Side-chain edits in a nanobody against holo-[acyl-carrier-protein] synthase

The target is holo-[acyl-carrier-protein] synthase from Bifidobacterium.

Target sequence: MLGLGHDVVDVGAFAEQLEMPGTRMTRLFSARECRQASLRASIKHDGEALHLAAKWAAKESVVKAWCEALVGRGITERPYTVDDTPWSRIEIVDDATGCPRVVMAAEVHVELCRSLAVTESAEPVWHVSISHDGGIASAVAVLDMRE

Starting nanobody, numbered sequentially along the chain: QVQLVESGGGLVQAGDSLRLSCAASGRIYSNDLMGWFRQALGKEREFVAVILWGGGVTYYTDSVKGRFTISRDNAKNTVYLQMNSLKPEDTAVYYCARDTGPITGRLSRPESYDYWGQGTQVTVSS

Backbone model:
């Protein structure tokens, strides 16, 4: 295990921010993520904001796990700044069984590999878990290396 | 000083293939990026493809996916661009680029690359 990240999101506060006129929060998600959140909300008869908040908690957990992996390797350089993080290209996508998966756009994946100084025999692997209850969305992400 | 020399350009017909080569004057290190950009007449230089030297991980602009393949030869310090199913829209000067500097997160931006070749012309006639 190279890194571990955890995040919690207040769903109510998140929903309020999504509804603000001129909000840029939908830019944090890809079209696919928005479609899946809407579909999930329809199936479960709850709010789209809940499912987007869950994906947001997971994205933040991924970035935290990435940062911890760099720190653990003594690497001080970061591929992205706080303002420059390509959130919509770090996707949290449900698989056919409904389990969340981390899907990085190819450009972000190159940066991940470069930042970790990955050799030809190693492959970064993500694990993510999400829960929500009591108005809170929570996610944990693990960055691992398959050799 | 690192020098990059492109070769393999030329005039071809739509549907043809070309292979571009870019030889580096010195050793390419595992954390280096090697890439291809192109510039059509009257347009800005645009990203085509990049390879991370040590791991061989690649990234392509959408318009070339499935048609172009970037590859490398460690022994020759050379990166290649295999261009298949060429279209008139691929007509441009193709530039080899190398980044040895700090990680930037902007692989598709020309500003992210330290060294450039002089370019090789590719012209695709209809």
């Amino acid at each position: 295990m190279l890194g571990l990240g955890h995040d919690v999101v207040d769903v109510g506060a998140f929903a309020e921010q999504l509804e603000m006129p001129g909000t840029r929060m939908t830019r944090l998600f890809s079209a696919r993520e928005c479609r899946q959140a809407s579909l999930r909300a329809s199936i479960k008869h709850d709010g789209e904001a809940l499912h987007l908040a869950a994906k947001w908690a997971a994205k933040e957990s991924v970035v935290k796990a990435w940062c911890e992996a760099l720190v653990g390797r003594g690497i001080t350089e970061r591929p992205y700044t706080v303002d420059d993080t390509p959130w919509s290209r770090i996707e949290i996508v449900d698989d056919a069984t409904g389990c969340p998966r981390v899907v990085m756009a190819a450009e972000v994946h190159v940066e991940l590999c470069r930042s970790l100084a990955v050799t030809e025999s190693a492959e970064p692997v993500w694990h993510v878990s999400i829960s929500h209850d009591g108005g809170i969305a929570s996610a944990v992400a693990v960055l691992d290396m398959r050799e | 000083q690192v020098q990059l020399v492109e070769s393999g350009g030329g005039l071809v017909q739509a549907g043809d293939s070309l292979r571009l080569s870019c030889a580096a004057s010195g050793r390419i290190y595992s954390n280096d990026l090697m890439g291809w950009f192109r510039q059509a007449l009257g347009k800005e230089r645009e990203f085509v493809a990049v390879i991370l030297w040590g791991g061989g991980v690649t990234y392509y602009t959408d318009s070339v996916k499935g048609r172009f393949t970037i590859s490398r030869d460690n022994a020759k310090n050379t990166v290649y661009l295999q261009m298949n199913s060429l279209k008139p829209e691929d007509t441009a000067v193709y530039y080899c680029a190398r980044d040895t500097g700090p990680i930037t997160g902007r692989l598709s931006r020309p500003e992210s690359y330290d060294y450039w070749g002089q370019g090789t012309q590719v012209t695709v006639s209809s």

All structures and binding effects described here are computational estimates, and only experiments could confirm them.

The first variant combines P102L and T104S in CDR3, and predicted affinity falls sharply. In the starting design, P102 only grazes the target's E77 and R114, and T104 its P79 and E111. The model cannot place the variant reliably, a loss that such light contacts do not explain. The starting design remains the parent.

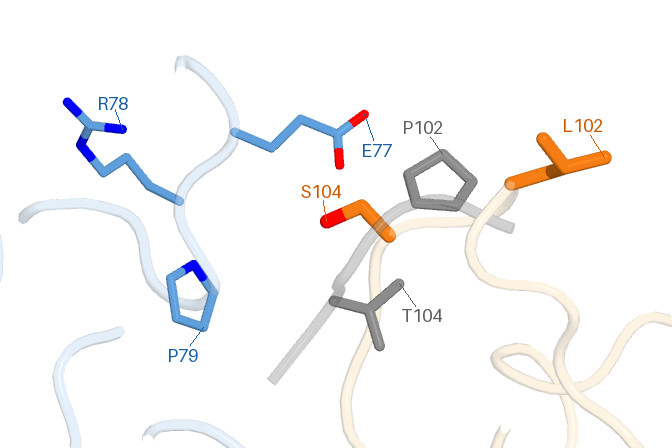
P102L and T104S near target E77, R78 and P79, with the variant overlaid on the parent's pose, old side chains gray, new ones orange and target residues blue. These views use one predicted model apiece and draw its polar contacts as dashes; the discussion ignores those that don't recur across predictions.

With D32L, Y59I and L107R, the nanobody underperforms badly in silico and has no dependable pose. The parent's D32 hardly meets target R114, but its Y59 lies against target A106 and E107, hydrogen-bonding to the latter. Its L107 rests on target E107, V110 and E111. Isoleucine lacks tyrosine's hydroxyl, and arginine may be too long for the leucine's place despite the nearby acids, though neither edit can be singled out.

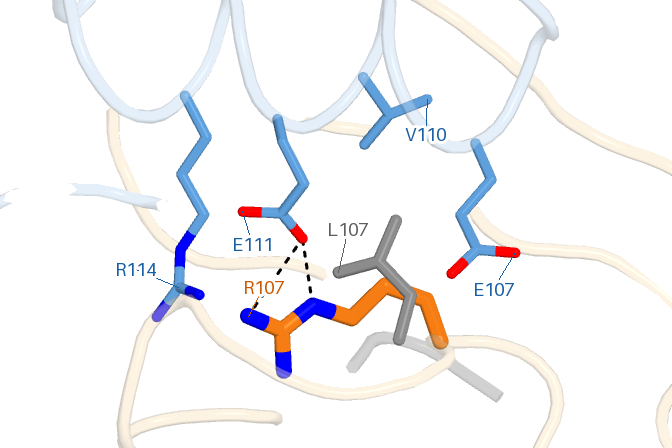
L107R beside target E107, V110, E111 and R114.

Pairing V57W with R106Y leaves the design far behind in the prediction. In the parent, V57 of CDR2 sits against V110 and C113 on a target helix, while R106 of CDR3 forms a salt bridge with target D84. Tryptophan may crowd the helix, and tyrosine cannot supply the charge, but with no reliable model of the complex these remain inferences.

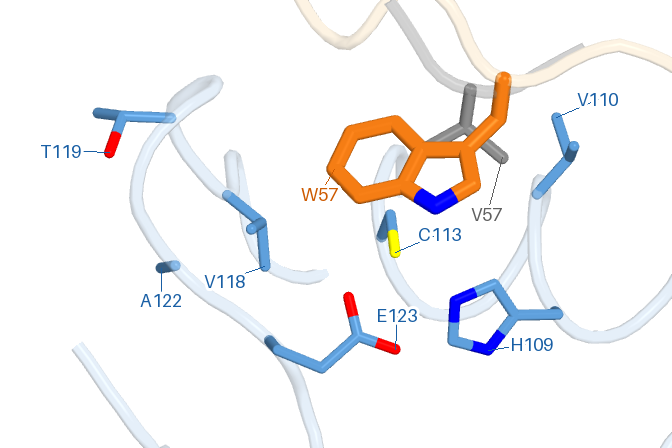
V57W among target H109, V110, C113, V118, T119, A122 and E123.

T104S returns alongside L107V, and predicted affinity rises markedly. S104 makes no consistent contact. V107 keeps the leucine's packing against target E107, V110 and E111 and adds a hydrogen bond from its backbone to E111. Nearby, the binder's R106 reaches target P86 and its S108 hydrogen-bonds to target E107, while Y59 loses its bond to that glutamate. The shorter valine may let CDR3 settle closer to the helix, although its effect is not isolated. This variant becomes the parent.

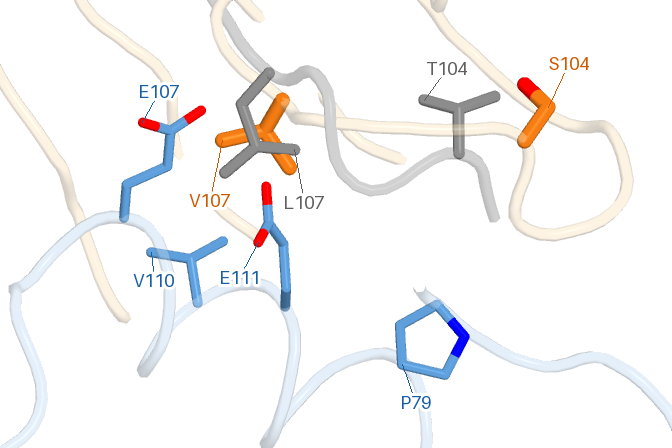
L107V and T104S with target P79, E107, V110 and E111.

A variant carrying L52G, S108R and R109E is much less likely to bind, by the model, which finds no convincing pose. Glycine removes the side chain with which L52 covers target C113 and R114. Arginine replaces a serine that bonds to target E107 through both backbone and hydroxyl. R109E puts an acid where the binder had a salt bridge with target D84, so repulsion is plausible. Any of these could account for the loss.

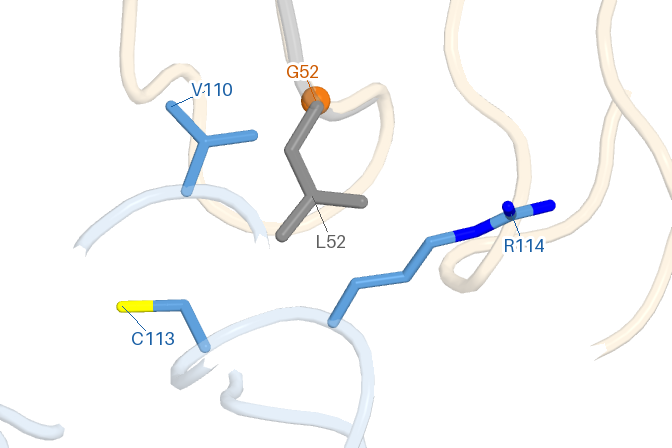
L52G near target V110, C113 and R114, with the variant overlaid on the parent's pose.

The CDR2 edits L52I and V57A together score below the parent. I52 retains the leucine's contacts with target C113 and R114 and adds V110, but A57 only brushes V110, where valine packed against both V110 and C113. Elsewhere, the binder's N31 gains target A117 and its I103 leaves R114. Thinner cover of the hydrophobic patch is a reasonable, though unproven, explanation.

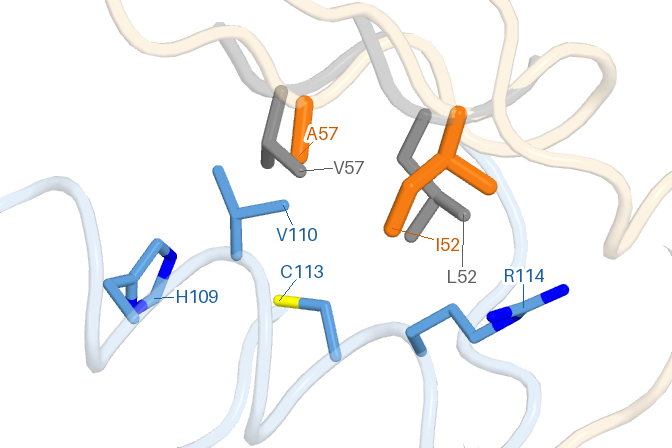
L52I and V57A facing target H109, V110, C113 and R114.

S108K alone lowers predicted affinity. The lysine lies along target E107 and forms a salt bridge with it, but both the backbone and side-chain hydrogen bonds of the serine disappear, as does the packing of binder I103 on target R114. Close hydrogen bonding by a small residue seems to suit this glutamate better than a flexible charge pair.

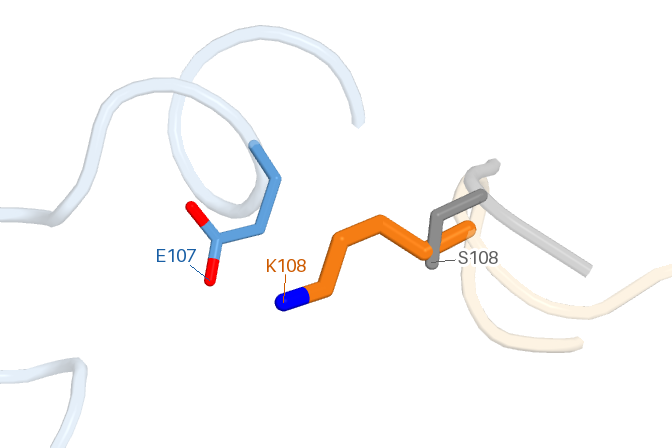
S108K next to target E107.

N31F in CDR1 with G55H in CDR2 also underperforms in silico. F31 preserves the hydrogen bond to target R114, which comes from the binder's backbone. Whereas G55 only skims the target loop from V118 to E120, H55 packs on V118 and T119 and bonds to the backbone of A122. However, binder residues V57, P102 and I103 lose their packing on target C113, E77 and R114, respectively. The new contacts may come at the expense of fit elsewhere.

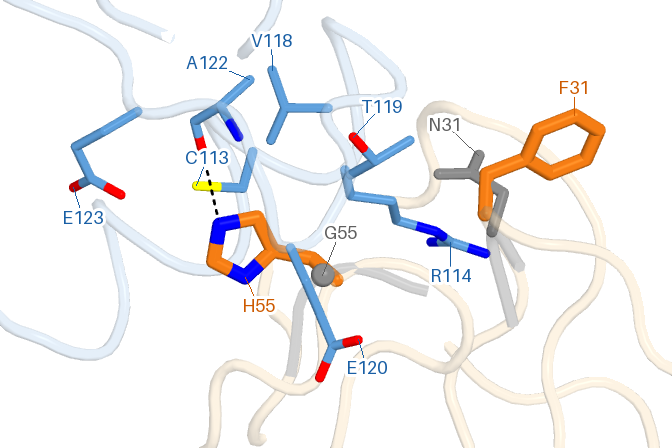
G55H and N31F with target C113, R114, V118, T119, E120, A122 and E123.

The single edit L52Y comes out ahead in the prediction. Tyrosine keeps the leucine's contacts with target C113 and R114, extends to A117 and V118, and hydrogen-bonds to the V118 backbone. Its ring and hydroxyl appear well suited to spanning the helix and the adjoining loop. In CDR3, I103 trades target R114 for L70, and P102 stops packing on target E77. Y52 is carried forward in the new parent.

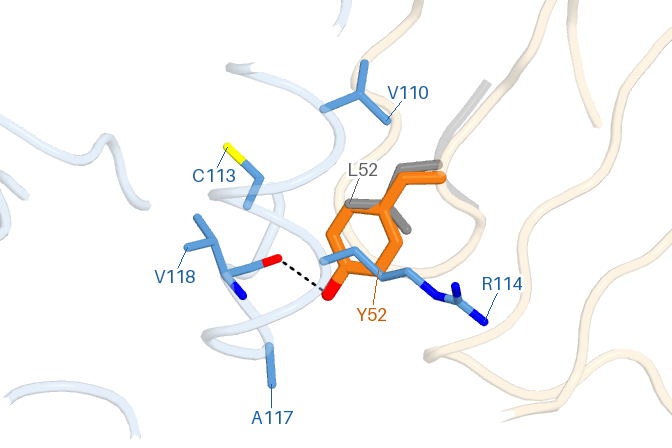
L52Y against target V110, C113, R114, A117 and V118.

When T100Y is combined with R106N, predicted affinity drops steeply and the pose becomes uncertain. The parent's T100 makes only glancing contact with target R114. Its R106 packs on target P86, though near the like charge of R89. Asparagine would relieve that repulsion but shorten the side chain's reach, and tyrosine adds bulk at position 100. The two effects cannot be separated.

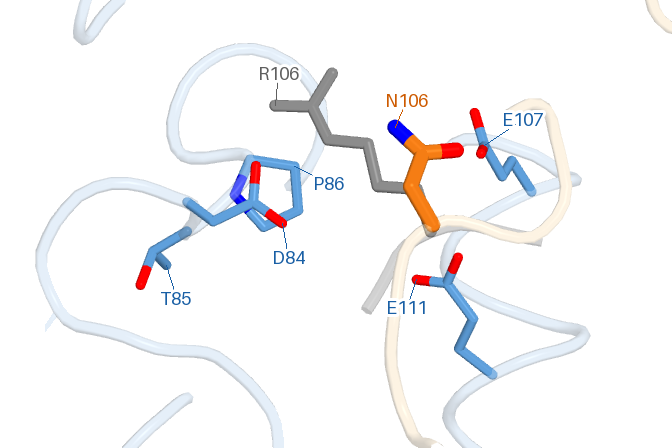
R106N near target D84, T85, P86, E107 and E111, with the variant overlaid on the parent's pose.

V107H scores far below the parent. Histidine packs on target E111 and hydrogen-bonds to it, but gives up the valine's backbone bond and its packing on target E107. The binder's G105 gains a backbone bond with target P79, while its Y52, I103 and R106 lose target A117, L70 and P86, respectively. These scattered losses suggest that the ring displaces the binder from a site better filled by a compact aliphatic residue.

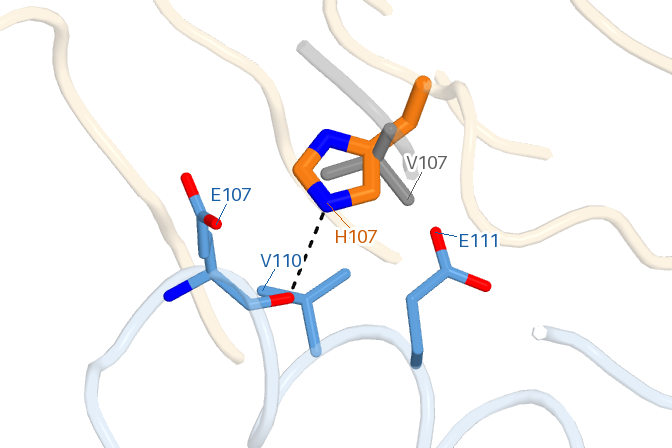
V107H beside target E107, V110 and E111.

L33F, in CDR1, makes binding much less likely, by the model. The parent's leucine lies against target R114, and with phenylalanine no trustworthy pose emerges. Because this is the only edit, the position is evidently sensitive, perhaps because the space beside R114 closely matches leucine's shape.

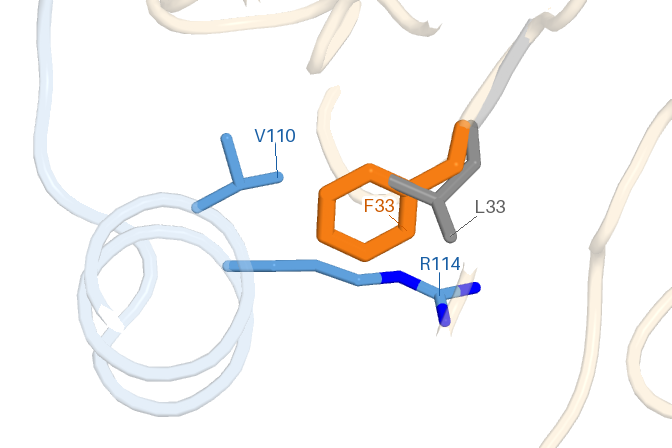
L33F near target V110 and R114, with the variant overlaid on the parent's pose.

Together, L33K, T100V and R106L fall far behind in the prediction, again without a settled pose. Lysine would bring a positive charge to the leucine's place against target R114. Valine alters a residue that scarcely reaches that arginine, and leucine removes the charge from R106, which packs on target P86 near several acidic residues. The edits at 33 and 106 are the likelier causes, but neither is isolated.

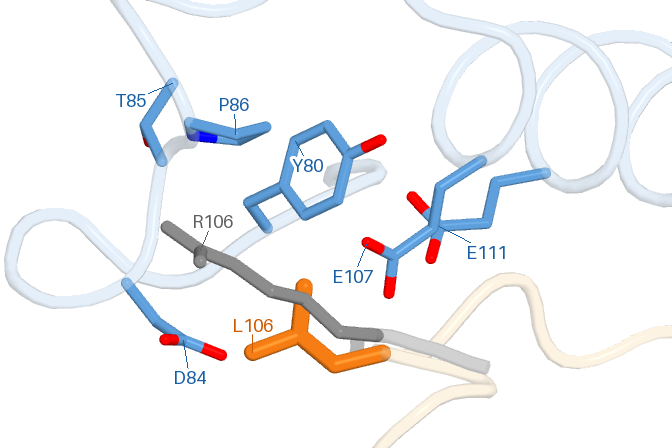
R106L near target Y80, D84, T85, P86, E107 and E111, with the variant overlaid on the parent's pose.

The CDR3 combination T100Q, P102N and I103K outperforms the parent in silico. Q100 has no lasting contact in place of threonine's light touch on target R114, and N102 grazes R114 as proline did. K103 gives up isoleucine's packing on target L70, P79 and S115 and merely brushes R114. The gain appears at the binder's R106, which now packs on target E111 and forms a salt bridge with it. The polar residues may act indirectly by reshaping the loop, and all three are carried forward.

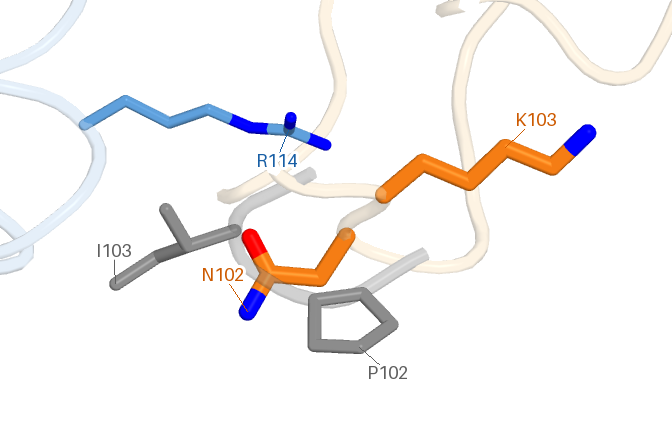
I103K and P102N near target R114, with the previous binder overlaid on the new pose.

With Y52V, G55P and Y59S, predicted affinity falls a long way and the model cannot position the binder with confidence. Valine is too short to reproduce Y52's reach across target C113, R114 and A117, and it cannot bond to the V118 backbone. Serine removes the ring that Y59 lays on target A106 and E107. Proline may also strain CDR2 where glycine skirts target V118 to E120. Their separate contributions are unknown.

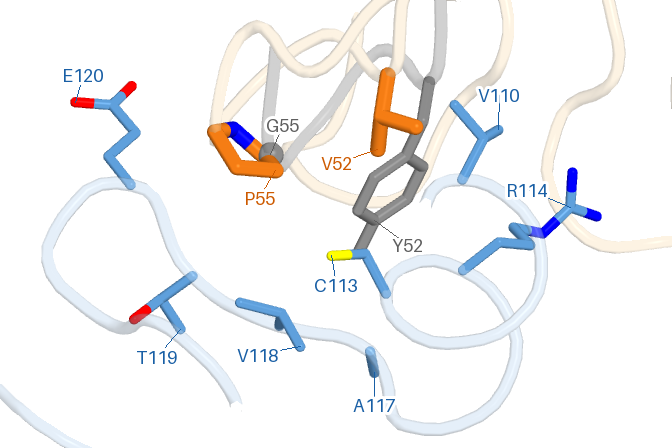
Y52V and G55P with target V110, C113, R114, A117, V118, T119 and E120.

The best design overall carries L52Y, T100Q, P102N, I103K, T104S and L107V. It scores far above the starting nanobody in the prediction, and its interface is modelled with confidence.

Final sequence: QVQLVESGGGLVQAGDSLRLSCAASGRIYSNDLMGWFRQALGKEREFVAVIYWGGGVTYYTDSVKGRFTISRDNAKNTVYLQMNSLKPEDTAVYYCARDQGNKSGRVSRPESYDYWGQGTQVTVSS

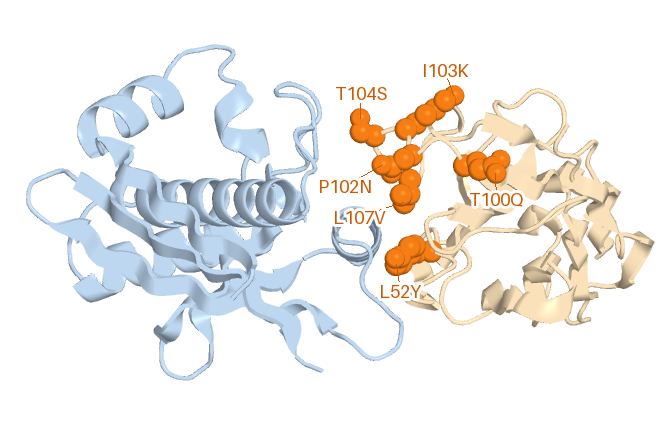
The final complex, with the target pale blue, the binder pale orange and side chains that differ from the start as orange spheres.

The predictions favor a binder that fits closely along the target helix from A106 to R114. Target R114 is held by the binder's N31 backbone, by leucine at 33 and by a salt bridge from D99. The neighboring hydrophobic patch, V110 and C113, suits valine at binder position 57, while tyrosine at 52 covers C113 and reaches the V118 backbone. Another tyrosine, at 59, lies over target A106 and E107.

On the acidic side of the helix, the model prefers compact residues that permit backbone hydrogen bonds: valine at binder position 107 for target E111, and serine at 108 for target E107. The binder's R106 pairs with both glutamates despite the nearby target R89, and its R109 and framework R72 pair with target D84 and E120, respectively. Positions 100 and 102 to 104 make little contact and accept polar residues.

The clearest edits to avoid, each predicted to weaken binding on its own, are phenylalanine at binder position 33, histidine at 107 and lysine at 108. Evidence from combined edits also argues, less directly, against shrinking 52 or 59, resizing 57, replacing the glycine at 55, or removing the positive charge at 106 or 109.